# Mutating a minibinder against a DUF7734 protein

The target is a DUF7734 domain-containing protein from Synechococcus elongatus, possibly one domain of it: MTLPIHQLEQYSLRHRDWVLRVLAEDQGKAVELLVFRGFSSSLTQPTDFDPDVPVLPASATIQSVQRFRSPYNAEQPLAPPQTWADFAAALEAE

The starting binder is a 90-residue helical design: GEEELEEFLELMGESLDELEELVDEAEAAGETSIEALYERGERRVTNRKAKAYFSIFLRALRKSRGKIKEGEIAARIKLLIERYRRRRNQ

Predicted starting complex, target first:
Amino acid sequence: MTLPIHQLEQYSLRHRDWVLRVLAEDQGKAVELLVFRGFSSSLTQPTDFDPDVPVLPASATIQSVQRFRSPYNAEQPLAPPQTWADFAAALEAE
Amino acid sequence: GEEELEEFLELMGESLDELEELVDEAEAAGETSIEALYERGERRVTNRKAKAYFSIFLRALRKSRGKIKEGEIAARIKLLIERYRRRRNQ
């Protein structure tokens, strides 16, 4: 329960009308995810179907998080992307 | 709960018809486990947004499915779609 992706999933439960777009890197490969209401799915690769398997492994690095209102429209973000460090700090303040 | 699953359907918009078509195709093929539906969606769906929403919905369904027999999964999905559509037309 300490993985960054799990933190983002929990955050999405507190903001149920938001979709989070997450950019990450896993073993040199770019990964893009959507996070909504406690669940995540990859836009760039197959997602393990088991909901208890994290979509993003601990070896991956989250680069940025960007908020959108549901339904997701890539052209209408609520805010610019934030680095993971800035976003994580904001999570702790909430 | 089933109410939580219906909330995921709200996201799909136009993609909801595509989910229903995918389920119909899977029934015709006799391949209606949640895993088979997931694999069909990964293979057949080209819209990245729709694919992500299908994946999210199916993962939520799997987490909640402890009381649904595999032979009843397609019918359950269609029932959830029908309930969602009825609620939106009130």

The target site combines hydrophobic strand residues (L34, F36, F39) with loops carrying R37, L43, T47 to D52, and S70 to Y72. Binder helix 1 lies against target F36 and R37, helix 3 meets target F49, and helix 4 crosses target F39 to L43.

All structures and binding outcomes here come from computer prediction, with no experimental measurement behind them. Each mutant is built on and compared with the reference, the best design so far.

## E10->D/L11->Q/E42->D

Predicted affinity is about unchanged, so the starting design remains the reference. Binder Q11 keeps leucine's contact with target F36 and adds hydrogen bonds to target S70 and the Y72 backbone. These may only offset the cost of partly burying a polar group. Both shortened acids stay peripheral.

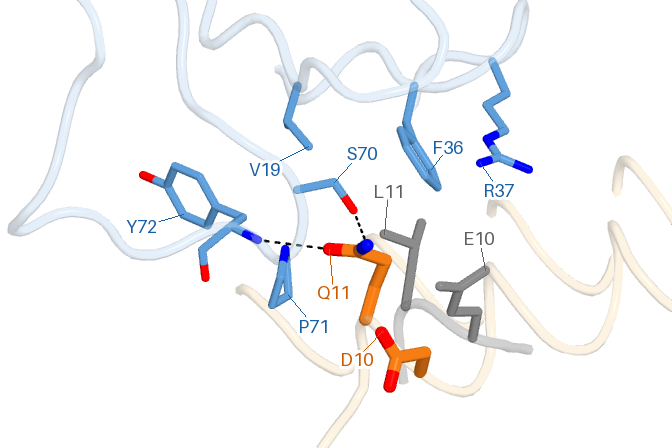
L11->Q and E10->D near target F36, R37, S70 and Y72, with old side chains gray, new ones orange and target residues blue. Only one of the repeated predictions is pictured each time, with dashes for its possible hydrogen bonds; the text follows the consensus of the predictions, so the two can differ.

## Y38->H

This mutant is far superior by the score and becomes the reference. The binder tyrosine touched target T47 and F49 and hydrogen-bonded to the T47 backbone. Histidine keeps only the F49 contact, while binder E42 takes over the backbone bond and binder K63 gains a salt bridge to target D52. The smaller ring plausibly lets helix 3 settle better against this loop.

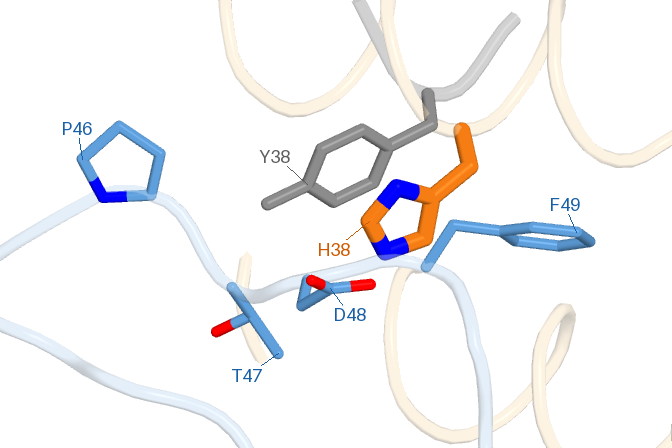
Y38->H beside target T47 and F49.

## K49->A/Y53->H/K67->G

Predicted affinity increases, and all three mutations carry forward. Binder positions 49 and 53 lose their hydrogen bonds to the target Y72 backbone, but both new residues rest against Y72. Binder F8 regains contact with target R37 and F39, and loop position 67 has no lasting contact before or after. Those hydrogen bonds appear dispensable, though no single mutation can be credited.

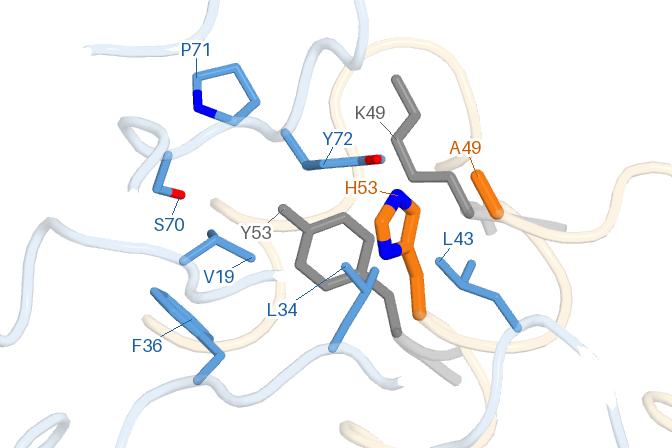
Y53->H and K49->A near target F36, L43 and Y72.

## I56->F/R59->S

Predicted affinity is much lower, and the reference stands. Binder I56 sits against target L34 and F39 to S41. Phenylalanine also reaches target V35 and F36, but may be too bulky here. Meanwhile, serine cannot reproduce the hydrogen bonds from binder R59 to the backbone of target S40, D48 and D50. Either mutation could be responsible.

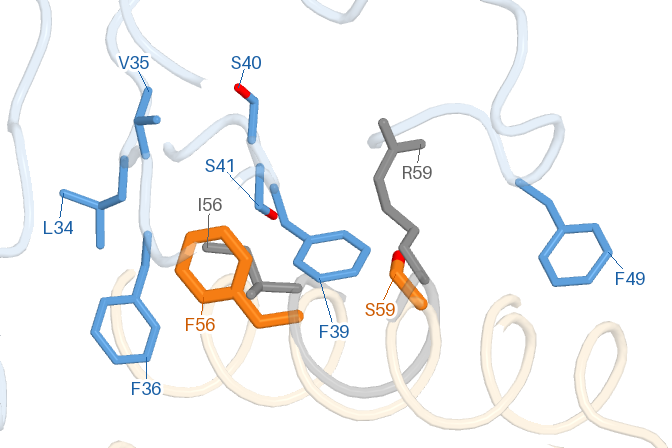
I56->F and R59->S among target L34, F36, F39, S40 and F49.

## E7->Q

The mutant ranks about level with the reference and is not kept. On binder helix 1, a salt bridge to target R37 becomes a hydrogen bond, suggesting that this position need not be charged.

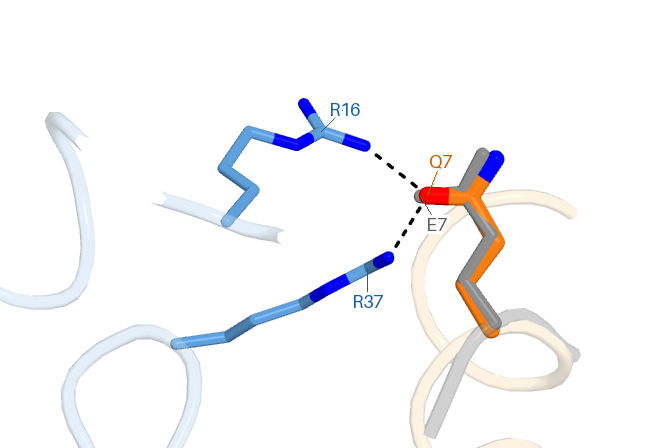
E7->Q near target R16 and R37.

## I56->F/R62->K

This pair is expected to reduce affinity sharply and is discarded. Binder K62 keeps arginine's contact with target F49 but loses P51. Binder F56 again extends to target V35 and F36, and helix 1 again loses contacts with target V19 and S70. With R59 intact this time, the shared phenylalanine is the likeliest cause, perhaps by wedging the binder out of position.

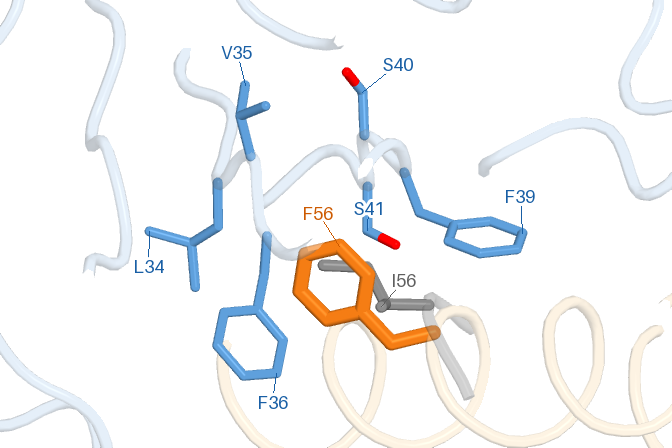
I56->F against target L34, V35, F36 and F39.

## I34->L

The score is essentially unmoved, so I34 stays. Both isomers lean on target F49 from binder helix 3, where the branching of the side chain seems to matter little.

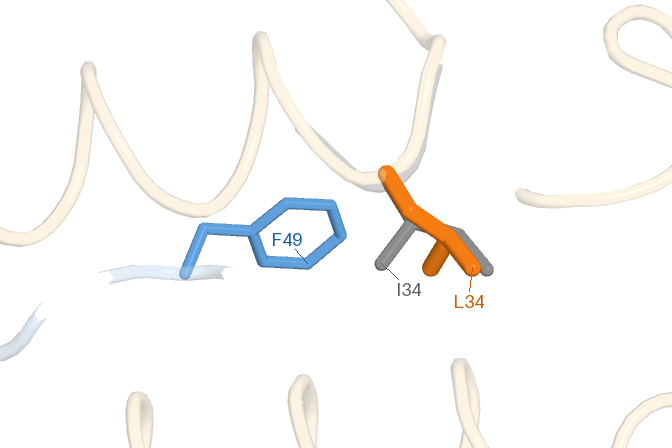
I34->L beside target F49.

## E10->D/A49->E

Predicted affinity is higher, making this the new reference. Binder D10 retains the salt bridge to target R37, although its backbone bond to target S70 goes. Binder E49 touches target Y72 as alanine did, and binder S55 now meets target T47. E10->D was also in an earlier neutral mutant, which hints at E49 without isolating it.

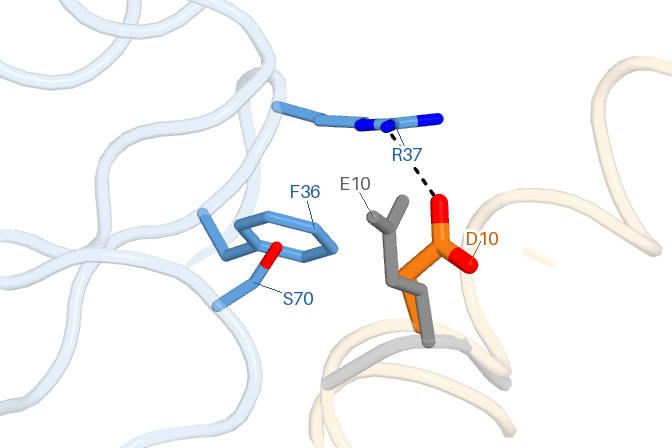
E10->D near target F36, R37 and S70.

## E7->L/E42->S

The mutant is inferior by the score and is dropped. Binder L7 trades the salt bridge with target R37 for simple packing. Binder S42 loses glutamate's contact with target P46, and binder S55 leaves target T47. Since glutamine was tolerated at 7, a weaker hold on the P46–T47 loop is a plausible cause, though leucine may contribute.

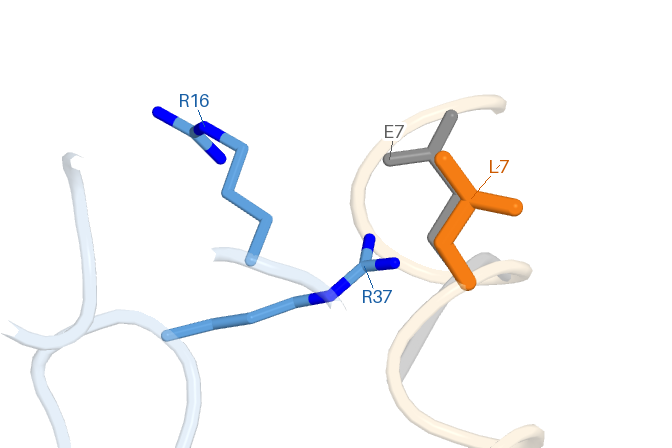
E7->L near target R16 and R37.

## E7->G

Predicted affinity hardly changes, and the reference keeps E7. Glycine gives up the salt bridge and only grazes target F36 and R37. The side chain at 7 thus seems to add little, perhaps because binder D10 also pairs with target R37.

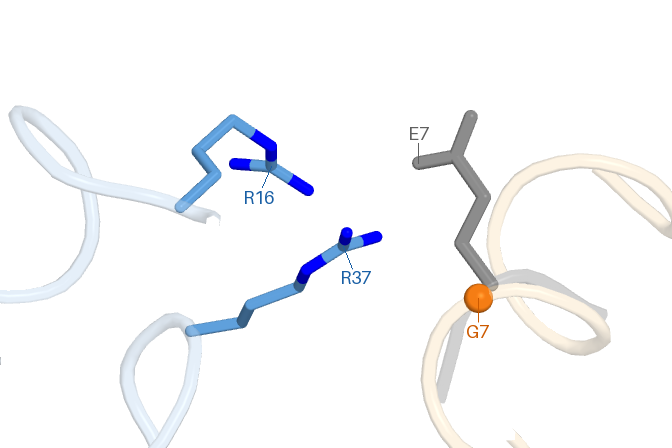
E7->G near target R16 and R37.

## E49->N/S55->A/I56->V

This mutant ranks far lower and is set aside. The prediction gives no reliable binding arrangement, so new contacts cannot be assigned. The original helix 4 residues touched target Y72, T47 and the L34/F39 patch, respectively. Valine might underfill that patch, but the three effects cannot be separated.

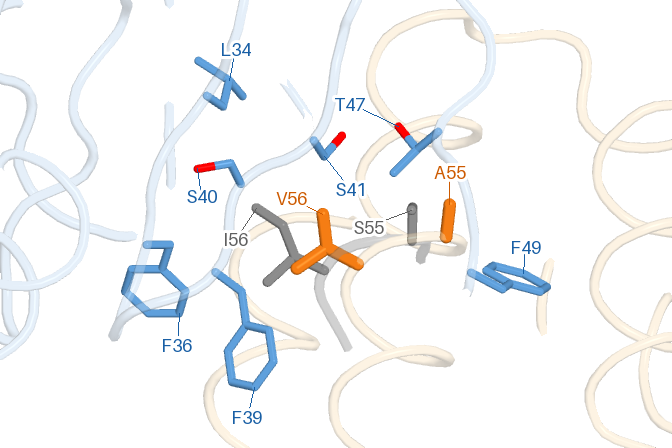
I56->V and S55->A with target L34, F39, S41 and T47.

## F8->M/E42->Q

Predicted affinity rises, and both mutations join the reference. Binder M8 keeps phenylalanine's contacts with target F36 and R37 while giving up F39. Binder Q42 exchanges contact with target P46 for a hydrogen bond to the T47 backbone. A neutral amide may suit this acidic loop, and flexible methionine may fit more easily, but neither is tested alone.

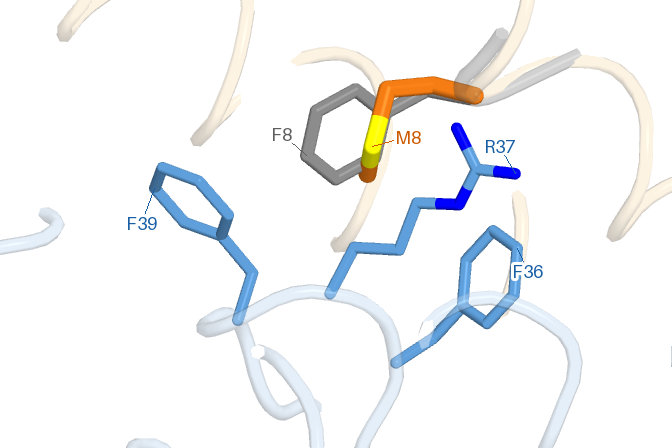
F8->M beside target F36, R37 and F39.

## M8->Q/R59->K

Predicted affinity decreases, leaving the reference in place. Binder Q8 touches target F36 but no longer R37. Binder K59 lies against target F39 and F49 and keeps the S40 backbone bond, but loses those to target D48 and D50. Lysine probably cannot span the carbonyls that arginine's broad guanidinium group reaches, although added polarity at 8 may also cost something.

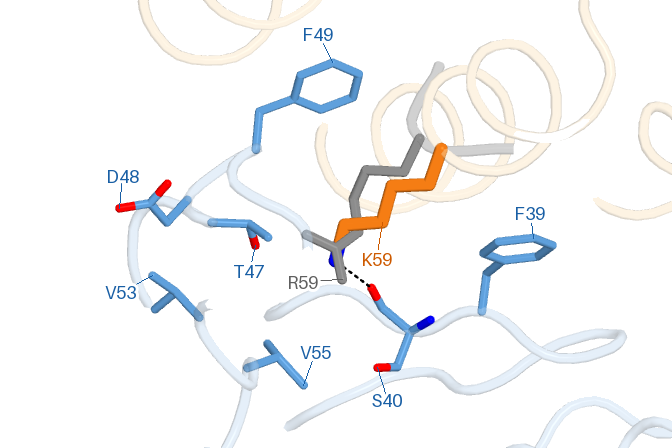
R59->K near target F39, S40, D48 and F49.

## E49->R

This mutation is expected to reduce affinity, so E49 stays. Both side chains touch target Y72, and the contacts do not explain the difference. Charge might: this binder position also moved from lysine to alanine to glutamate in mutants that ranked higher.

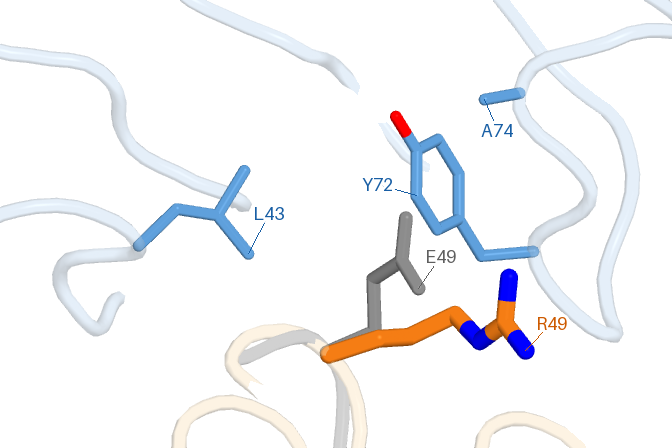
E49->R near target L43, Y72 and A74.

## R48->P/H53->Q/I68->L

The mutant scores about the same and is not adopted. Binder P48 loses the salt bridge to target E32 and only skims L43, while binder Q53 brushes target L34 and Y72. Loop position 68 still has no stable contact. A new backbone hydrogen bond between binder L11 and target Y72 may compensate, or the lost contacts may matter little.

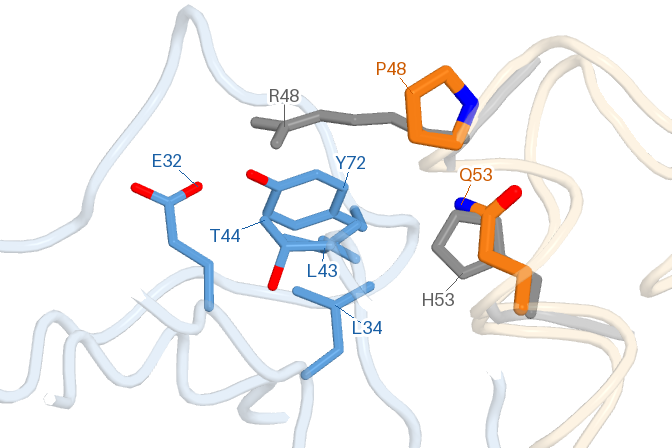
R48->P and H53->Q near target E32, L43 and Y72.

## D10->P/R48->Q

The mutant ranks lower and is not kept. Binder P10 makes a backbone hydrogen bond to target S70, but both D10's and E7's salt bridges to target R37 disappear. Binder Q48 loses the pairing with target E32. Since losing that pairing was tolerated before, suspicion falls on P10, which leaves target R37 without an acidic partner and may distort helix 1.

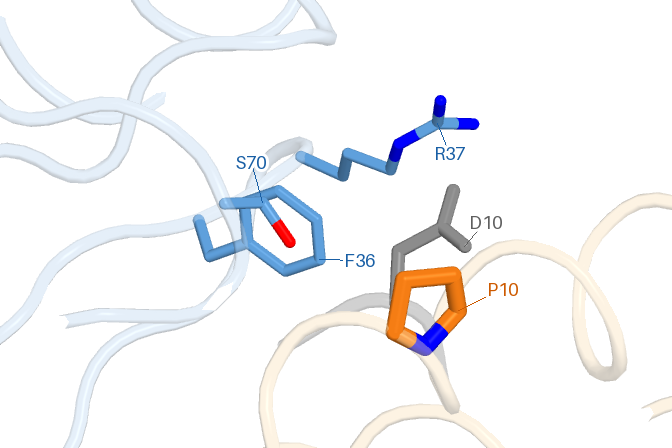
D10->P near target F36, R37 and S70.

## What this target wants from a binder

The best design carries F8->M/E10->D/Y38->H/E42->Q/K49->E/Y53->H/K67->G and ranks far higher than the start, with a confidently predicted interface.

Its sequence is: GEEELEEMLDLMGESLDELEELVDEAEAAGETSIEALHERGQRRVTNREAKAHFSIFLRALRKSRGGIKEGEIAARIKLLIERYRRRRNQ

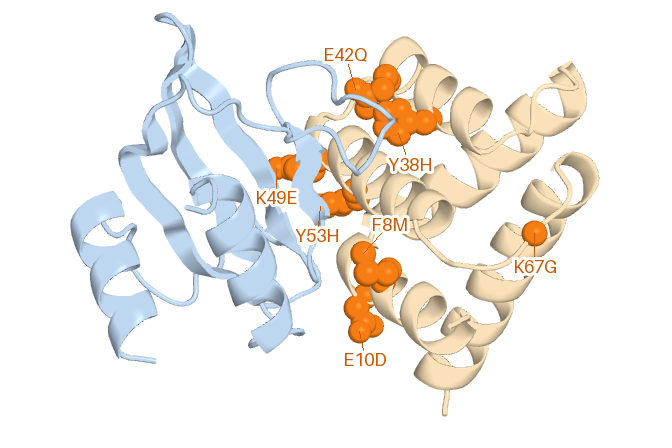
The final complex, with the target pale blue, the binder pale orange and side chains that differ from the start as orange spheres.

The predictions favor a helix 4 anchored by I56 against target L34 and F39, with R59 bonding to the backbone of target S40, D48 and D50. Mutants altering either position all rank lower, though always with other mutations present. Nearby, binder R62 rests on target F49 and P51, and K63 pairs with target D52.

Around target F49, they favor histidine over tyrosine at binder 38, the clearest single gain, and accept isoleucine or leucine at 34. Binder 42 appears to suit a side chain long enough to hydrogen-bond to the target T47 backbone. Beside target Y72, glutamate is preferred over arginine at binder 49.

On helix 1, the favored design places M8 and L11 against target F36 and an acid at 10 against target R37. Binder 7 tolerates glutamine or glycine.

The predictions argue against resizing I56, shortening R59, a positive charge at 49 and, more tentatively, proline at 10 or serine at 42. Extra contacts alone do not ensure higher predicted affinity.